Acyl carrier protein from Bacillaceae is the target.

Target sequence, numbered from its first residue: MDKVFIKIINTYLQEELCFDTKDTDLKELGLDSLASIELLLELEEMYDITFPDELLTEDTFSSGSNLWGVLNNLKENSEAS

Starting nanobody, numbered straight along the chain: QVQLQESGGGSVQAGGSLTLSCAASGYTYSLRAIGWFRQAPGKENEGVAAIALRDGMTTYADSVKGRFTISRDNAKDTVYLRMNSLKPEDTAIYYCASRRYDRDYPNGPYYWGQGTQVTVSS

The predicted pose of the binder on its target:
């Protein structure tokens, strides 16, 4: 999990994302619906990716690890292009 | 400075529908998303739905998914929340909210509207 990703996501949370909370539901860490959209937009800009609608699911936000996994797969596909 | 104004609240029977509007004015260029929140009596404020203004990306709370639809009209700086299949537990004051996008300070305070009451009778 990238240090830049951790720094970005923590600006949108009420409780810290860290090793102990990497699998905790992001809503339990304080991520609301508006902050979720803002987070995704910032990640799209930082990593030069686009989140497709089908990946904007409850599972994607079920942990910081899951969100990172989705983002990292999109990064790899974008770079292959 | 941004001002948000909700409208469209009212009373309906369970199973009914309402559409809320949120009109944004002022320095709206700085906004990237608008969200709907609600607060029922004795409960904490909860996020309901949000939409990105430029590309239309949306999120929904589990409790409303499949029943509520958020949409936008960027020509009028307006966001809508269409609420179908309303339940008594949807009764709350509904607020729209946004904040200035600032890459260095993304966790700034929300601009809040004054709220609009939605009441769903059984």
């Amino acid at each position: 999990m990238d240090k830049v990703f951790i720094k970005i996501i923590n600006t949108y949370l009420q409780e810290e994302l860290c090793f102990d909370t990497k699998d905790t539901d992001l809503k339990e860490l304080g991520l609301d619906s508006l902050a979720s959209i803002e987070l995704l937009l910032e990640l799209e800009e930082m990593y030069d990716i686009t989140f497709p609608d089908e990946l904007l699911t409850e599972d994607t936000f079920s942990s910081g690890s899951n969100l990172w996994g989705v983002l990292n797969n999109l990064k790899e596909n974008s770079e292959a292009s | 400075q941004v001002q948000l104004q909700e409208s469209g609240g009212g009373s309906v029977q369970a199973g009914g529908s309402l559409t809320l509007s949120c009109a944004a004015s002022g320095y709206t260029y700085s906004l990237r998303a608008i969200g709907w929140f609600r607060q029922a009596p004795g409960k904490e404020n909860e996020g309901v739905a949000a939409i990105a203004l430029r590309d239309g990306m949306t999120t929904y709370a589990d409790s409303v998914k499949g029943r509520f639809t958020i949409s936008r009209d960027n020509a009028k700086d307006t966001v809508y929340l269409r609420m179908n299949s309303l339940k008594p537990e949807d009764t709350a004051i509904y607020y729209c909210a946004s904040r200035r996008y600032d890459r260095d300070y993304p966790n700034g305070p929300y601009y809040w509207g004054q709220g609009t009451q939605v009441t769903v009778s059984s």

The structures are computed models, and whether each mutation helps or hurts binding is likewise a computational prediction that no measurement has confirmed.

### Design 1: p.Arg103Ala in CDR3

p.Arg103Ala — predicted call: no difference. The baseline stays as it is. In the starting nanobody, Arg103 forms a salt bridge with the target's Glu45. Alanine has no charge and too little reach to replace it, and it makes no steady contact with the target. The likely reason the loss is tolerated is that Glu45 has other partners: the binder's Arg32 also forms a salt bridge with it, and the binder's Tyr101 hydrogen-bonds to it.

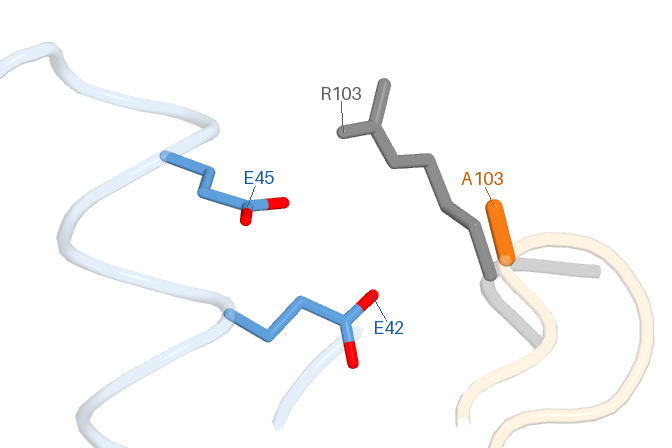
Close-up of p.Arg103Ala with target residues Glu42 and Glu45; the old side chain is gray, the new one orange and the target's residues blue. These views use one predicted model apiece and draw its polar contacts as dashes; some don't hold up in repeat predictions, and the text doesn't count them.

### Design 2: p.Ile34Val in CDR1

Carrying p.Ile34Val, the binder is, in relation to the baseline, predicted to be unchanged in binding, so the baseline stands. Ile34 lies at the edge of the interface, where it only grazes the target's Leu34. Valine is slightly smaller, equally nonpolar, and touches the same residue just as lightly. With so little contact at stake, a small change in size probably has little to act on.

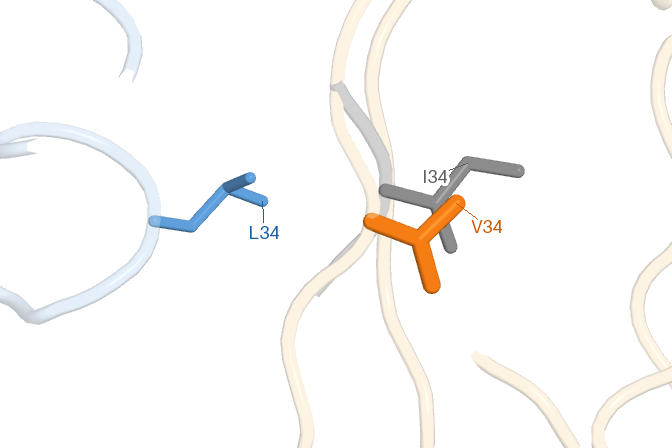
Close-up of p.Ile34Val with target residue Leu34.

### Design 3: p.Ile34Leu in CDR1

Predicted annotation for p.Ile34Leu: affinity-neutral. The baseline is kept. Leucine has the same number of carbons as isoleucine but branches differently, and its contact with the target's Leu34 remains marginal. The inference from the valine swap holds here too: exchanging one nonpolar side chain for another changes little at a position that hardly meets the target.

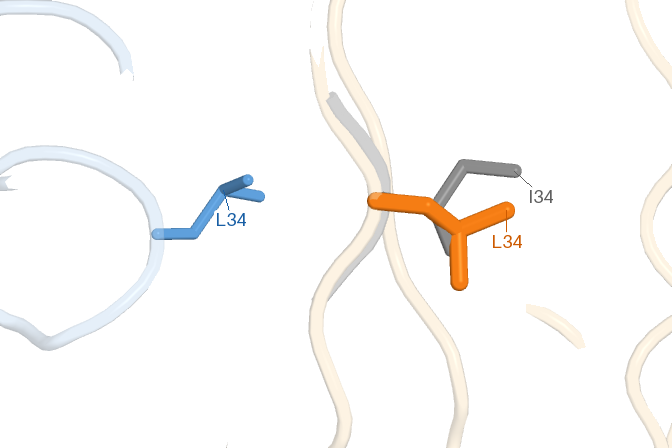
Close-up of p.Ile34Leu with target residue Leu34.

### Design 4: p.Tyr110His in CDR3

p.Tyr110His — predicted call: worse. The mutation is dropped. In the baseline, Tyr110 hydrogen-bonds to the target's Asp32 and rests against its Leu34. Histidine keeps neither contact. The binder's Thr59 and Pro109 pick up packing on Ser33 and Leu34 respectively, while Asn107 loses both its hydrogen bond to the backbone of Thr11 and its packing there. Histidine's smaller, more polar ring is probably a poorer match for Leu34 than tyrosine's broad one.

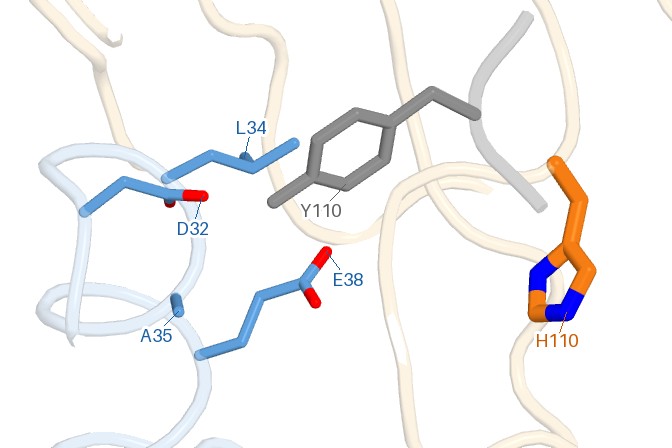
Close-up of p.Tyr110His with target residues Asp32, Leu34, Ala35 and Glu38.

### Design 5: p.Ala50Trp/p.Tyr101Arg in CDR2 and CDR3

Carrying p.Ala50Trp/p.Tyr101Arg, the binder is, in relation to the baseline, predicted to be severely impaired in binding. The baseline is unchanged. Before the change, Ala50 packs against the target's Ser33 and Leu34, and Tyr101 hydrogen-bonds to Glu45. Afterward the model finds no dependable placement for the binder, so there are no new contacts to interpret. Tryptophan's bulk at a closely packed alanine position is a plausible cause, but the pair does not show how much each mutation contributes.

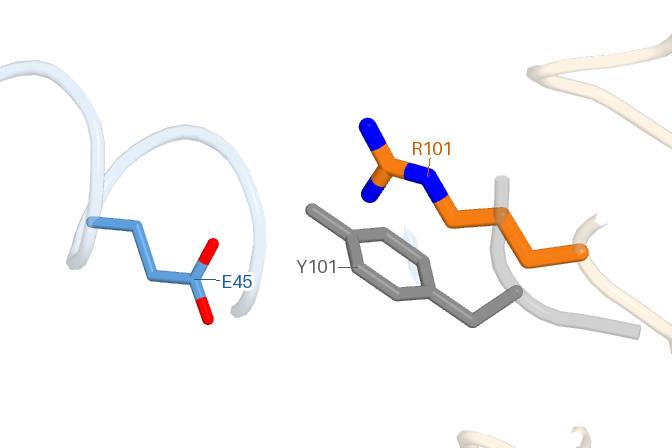
Close-up of p.Tyr101Arg, laid onto the earlier design's pose, with target residue Glu45.

### Design 6: p.Ile34Leu/p.Thr58Met in CDR1 and CDR2

Predicted annotation for p.Ile34Leu/p.Thr58Met: affinity-neutral. Neither mutation is carried forward. Leu34 of the binder still only skims the target's Leu34, and Met58 has the same faint contact with Ile37 and Leu56 that Thr58 has. Elsewhere, the binder's Met57 no longer packs on Leu41, and Asn107 loses its hydrogen bond to the backbone of Thr11. The contacts do not show what offsets these losses; methionine's extra nonpolar length evidently gains no firm hold in this model.

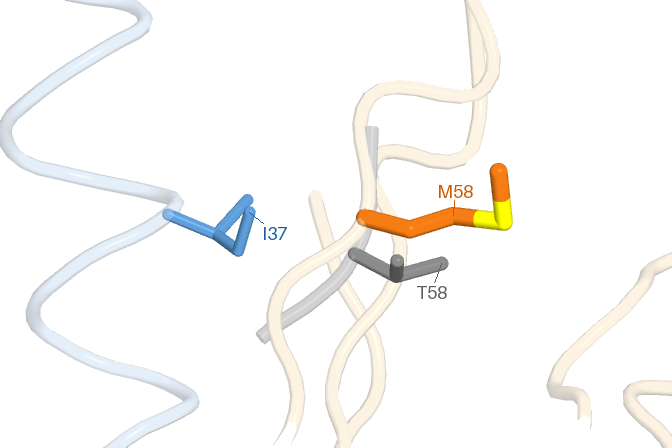
Close-up of p.Thr58Met with target residue Ile37.

### Design 7: p.Met57Tyr in CDR2

p.Met57Tyr — predicted call: worse. Methionine stays in the baseline. Met57 packs across a greasy patch of the target made up of Ile37, Leu40, Leu41 and Leu56. Tyrosine keeps three of these contacts but loses Leu41. The hydrogen bonds from the binder's Asn107 to the backbone of Thr11 and from Tyr110 to Asp32 disappear as well. A likely reason is that methionine's slim, flexible, nonpolar chain suits this patch better than a rigid ring with a polar hydroxyl.

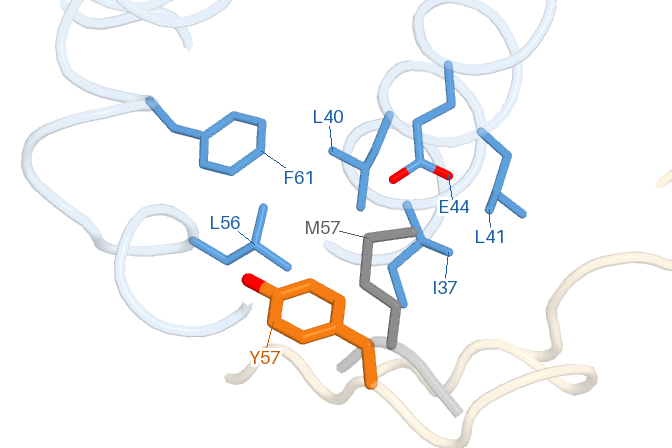
Close-up of p.Met57Tyr with target residues Ile37, Leu40, Leu41, Glu44, Leu56 and Phe61.

### Design 8: p.Ala50His in CDR2

Carrying p.Ala50His, the binder is, in relation to the baseline, predicted to be severely impaired in binding. Alanine is retained. Its small methyl group packs on the target's Ser33 and Leu34, whereas the histidine version has no reliably modelled position on the target. Here the mutation stands alone, so the predicted loss belongs to residue 50. Histidine is both larger and more polar than alanine, and its size is the likelier problem in such a close-fitting spot.

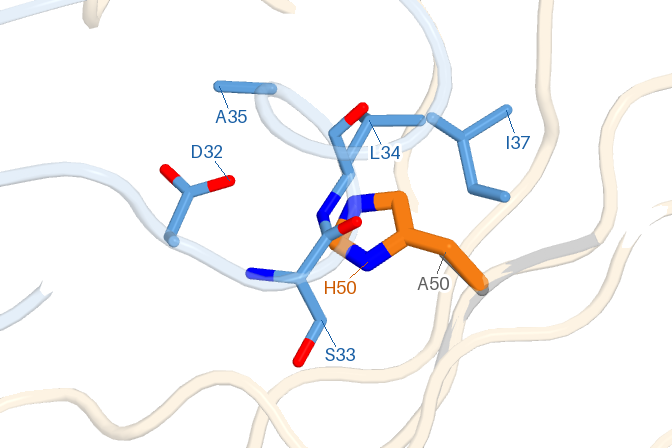
Close-up of p.Ala50His, laid onto the earlier design's pose, with target residues Asp32, Ser33, Leu34, Ala35 and Ile37.

### Design 9: p.Asn107Asp in CDR3

Predicted annotation for p.Asn107Asp: affinity-reducing. The baseline keeps asparagine. Asn107's side chain hydrogen-bonds to the backbone of the target's Thr11, and the residue also packs there. Aspartate is nearly the same size but negatively charged, and it retains only a glancing contact with Thr11. The binder's Tyr101 also loses its hydrogen bond to Glu45. An added negative charge is probably unwelcome against a target this rich in acidic residues.

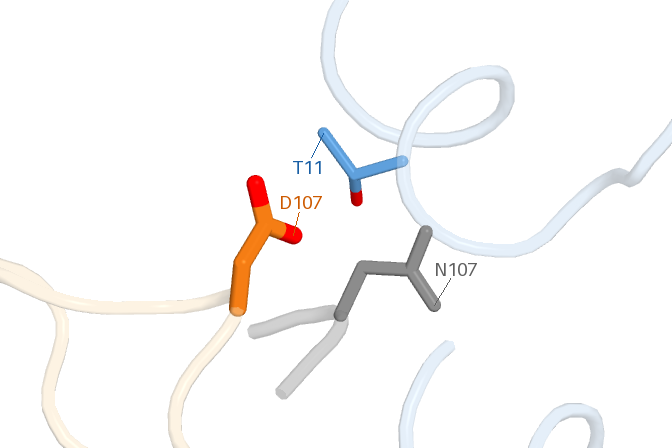
Close-up of p.Asn107Asp with target residue Thr11.

### Design 10: p.Ala50Pro in CDR2

p.Ala50Pro — predicted call: better. This design becomes the new baseline. Proline keeps alanine's packing on the target's Ser33 and Leu34 and adds Ile37. Nearby, the binder's Arg54 gains a salt bridge with Glu45, Thr59 packs on Leu56, and Tyr110 packs on Asp32. In exchange, Ala33 and Thr59 both lose packing on Ile37, and Thr59 loses its hydrogen bond to the backbone of Ser33. The compact, nonpolar proline ring probably adds contact without the bulk of tryptophan or histidine.

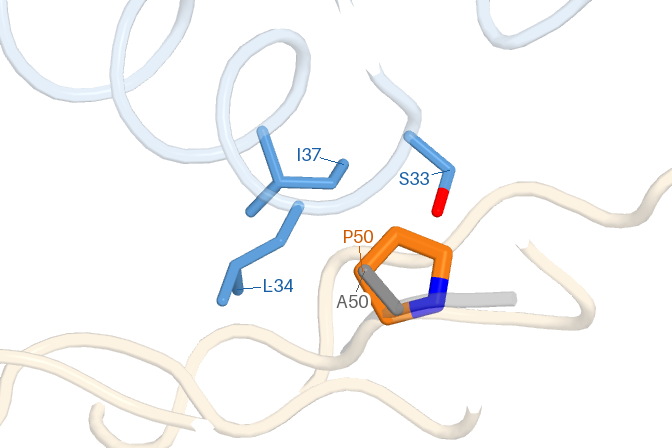
Close-up of p.Ala50Pro with target residues Ser33, Leu34 and Ile37.

### Design 11: p.Arg54Lys/p.Arg99Asn in CDR2 and CDR3

Carrying p.Arg54Lys/p.Arg99Asn, the binder is, in relation to the baseline, predicted to be severely impaired in binding. Both arginines stay. Arg54 forms salt bridges with the target's Glu44 and Glu45, while Arg99 packs on Glu38 and forms a salt bridge with it. The changed binder has no trustworthy modelled pose. Lysine preserves the positive charge at 54, whereas asparagine removes it at 99, so the lost charge opposite Glu38 is a reasonable suspect, though the pair does not isolate it.

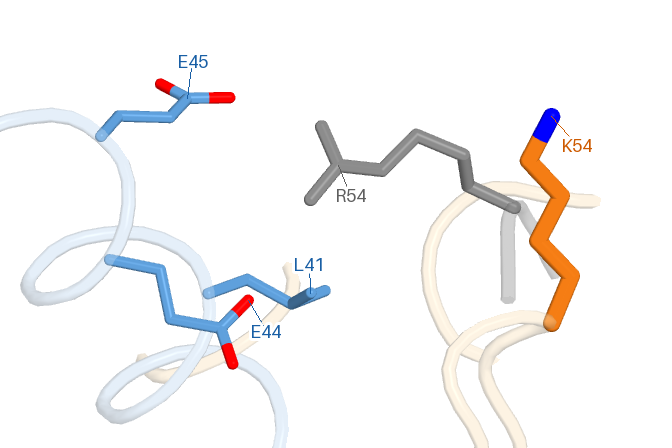
Close-up of p.Arg54Lys, laid onto the earlier design's pose, with target residues Leu41, Glu44 and Glu45.

### Design 12: p.Arg32Gln/p.Thr58Ile in CDR1 and CDR2

Predicted annotation for p.Arg32Gln/p.Thr58Ile: affinity-reducing. The pair is not adopted. Arg32 packs on the target's Leu41 and forms salt bridges with Glu42 and Glu45; glutamine, being uncharged, keeps only the packing. Ile58 touches Ile37 and Leu56 as lightly as threonine does. The binder's Arg54 loses its salt bridge with Glu45 and Met57 its packing on Leu41, while Thr59 gains packing on Ile37. Loss of positive charge facing glutamates probably contributes, but the two mutations are not separated.

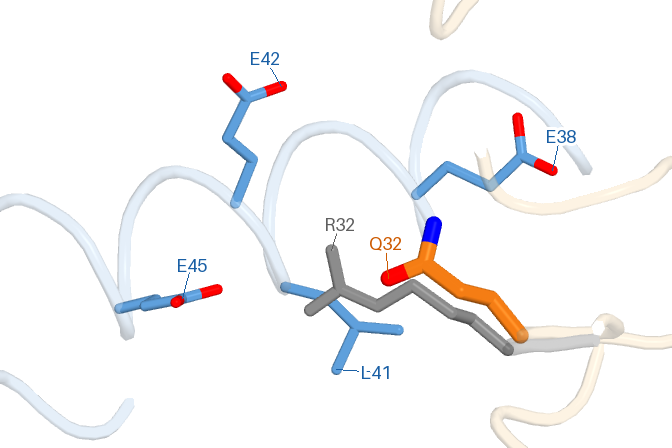
Close-up of p.Arg32Gln with target residues Glu38, Leu41, Glu42 and Glu45.

### Design 13: p.Ala52Leu/p.Tyr110Phe in CDR2 and CDR3

p.Ala52Leu/p.Tyr110Phe — predicted call: no difference. The baseline remains in place. Leu52 widens alanine's packing on the target's Leu41 to include Ile37 and Glu38. Phe110 loses tyrosine's hydrogen bond to Asp32 but still packs on Asp32 and Leu34. Around them, the binder's Arg99 gains a salt bridge with Asp32 and Arg54 packs on Leu41, while Arg32 loses its contacts with Leu41 and Glu45. Phe37 trades packing on Asp32 for Ser33. Gains and losses may roughly cancel, and neither mutation can be judged alone.

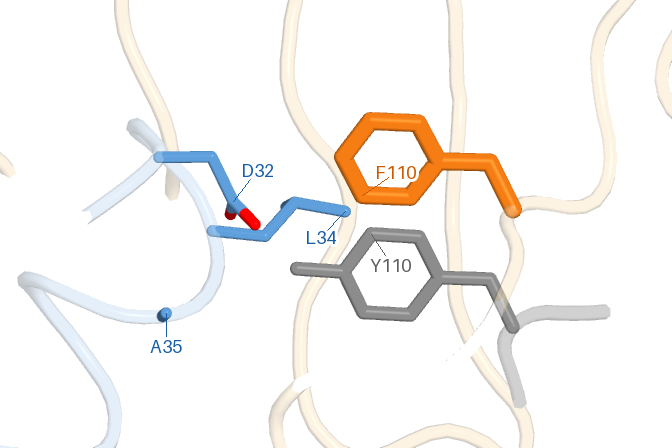
Close-up of p.Tyr110Phe with target residues Asp32, Leu34 and Ala35.

### Design 14: p.Thr59Leu in CDR2

Carrying p.Thr59Leu, the binder is, in relation to the baseline, predicted to be improved in binding, and it becomes the new baseline. Thr59 packs only on the target's Leu56. Leucine reaches Ile37, Leu56, Thr57 and Phe61. This part of the target is largely nonpolar, so a larger side chain without a hydroxyl probably fills it better than threonine.

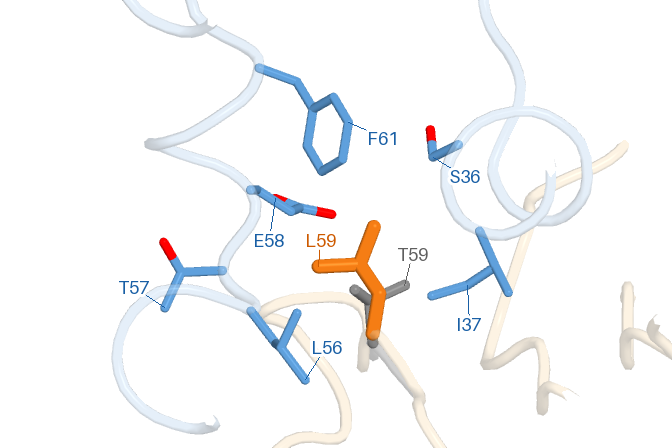
Close-up of p.Thr59Leu with target residues Ser36, Ile37, Leu56, Thr57, Glu58 and Phe61.

### Design 15: p.Tyr105Arg in CDR3

Predicted annotation for p.Tyr105Arg: affinity-neutral. Tyrosine is kept. Neither Tyr105 nor Arg105 makes a steady contact with the target. Although the target is acidic, a positive charge placed here finds no partner in the model, which probably explains why it has no visible effect.

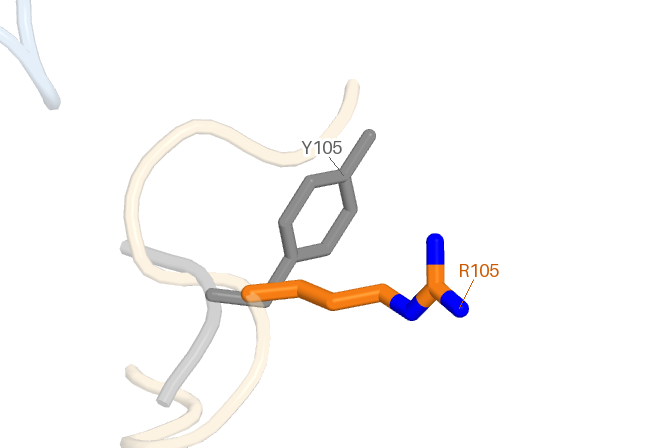
Close-up of p.Tyr105Arg, with no target residue near enough to be drawn.

### Design 16: p.Ile34Thr/p.Thr58Arg in CDR1 and CDR2

p.Ile34Thr/p.Thr58Arg — predicted call: better. Both mutations enter the new baseline. Yet the direct contacts scarcely change: Thr34 still grazes the target's Leu34, and Arg58 only brushes Ile37 and Leu56. The binder's Phe37 gains packing on Ser33, while Arg54 loses its salt bridge with Glu44 and Pro106 its packing on Thr11. These contacts do not explain the gain. Arg58's positive charge near an acidic target may help, but the pair does not show which mutation matters.

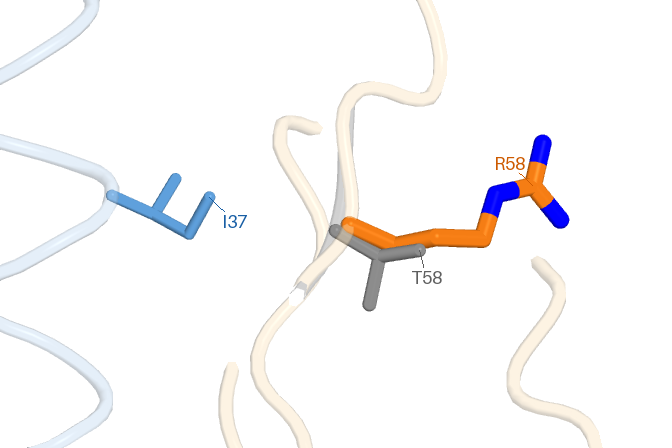
Close-up of p.Thr58Arg with target residue Ile37.

### Design 17: p.Gly35Leu in CDR1

Carrying p.Gly35Leu, the binder is, in relation to the baseline, predicted to be severely impaired in binding. Glycine stays. Gly35 barely meets the target's Leu34, while leucine packs on both Ser33 and Leu34, and the binder's Arg99 also gains packing on Leu34. However, the framework residue Phe37 loses all its packing on Asp32, Ser33 and Leu34. Leucine's added bulk probably disturbs the space Phe37 needs, so the new contacts come at the expense of established ones.

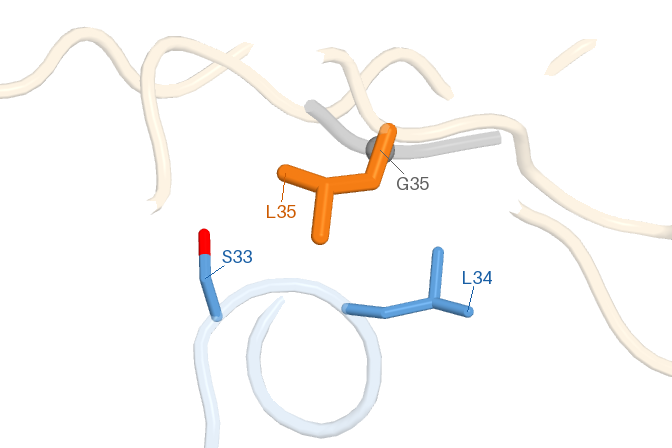
Close-up of p.Gly35Leu with target residues Ser33 and Leu34.

### The overall best

The best design carries p.Ile34Thr/p.Ala50Pro/p.Thr58Arg/p.Thr59Leu and is predicted to bind far better than the starting nanobody.

Best nanobody sequence: QVQLQESGGGSVQAGGSLTLSCAASGYTYSLRATGWFRQAPGKENEGVAPIALRDGMRLYADSVKGRFTISRDNAKDTVYLRMNSLKPEDTAIYYCASRRYDRDYPNGPYYWGQGTQVTVSS

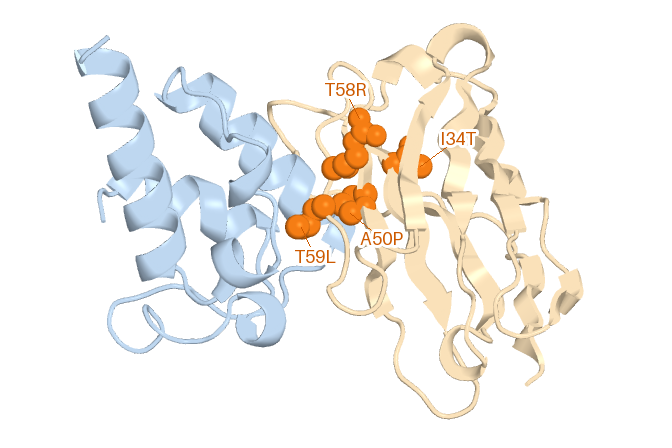
The whole final complex, with the target pale blue, the binder pale orange and the side chains that differ from the start shown as orange spheres.

### What this target wants from a binder

The predictions favor a binder with a nonpolar center and positive charge around it. Binder residues 50, 57 and 59 carry much of the center. Position 50 wants something small and nonpolar: proline is favored over alanine, while histidine is strongly disfavored, as is tryptophan in a paired change. Position 57 favors flexible methionine over tyrosine across Ile37, Leu40, Leu41 and Leu56. Position 59 favors leucine, which reaches Ile37, Leu56, Thr57 and Phe61.

At the rim, the target's Glu38, Glu42, Glu44 and Glu45 make arginine a sensible choice at binder positions 32, 54 and 99. The evidence there comes only from paired mutations, so no single arginine is proven essential in the predictions. Nor does every charge count: removing Arg103 alone changes nothing in the starting design, and adding arginine at 105, away from the target, does not help. Arginine at 58 belongs to a favorable pair, but its own share is unknown.

On the CDR3 side, position 110 favors a large aromatic ring against Leu34. Tyrosine is preferred to histidine, and phenylalanine is tolerated alongside p.Ala52Leu, so the hydroxyl may matter less than the ring. Position 107 favors neutral asparagine beside Thr11 over negatively charged aspartate.

Position 34 of the binder tolerates valine and leucine, and threonine appears in the best design, though its separate effect is unresolved. Position 35 should remain glycine, leaving Phe37 free to pack on Asp32, Ser33 and Leu34. The main things to avoid are bulk at positions 35 and 50, added negative charge facing this acidic surface, and judging a mutation by its new contacts without checking what its neighbors lose.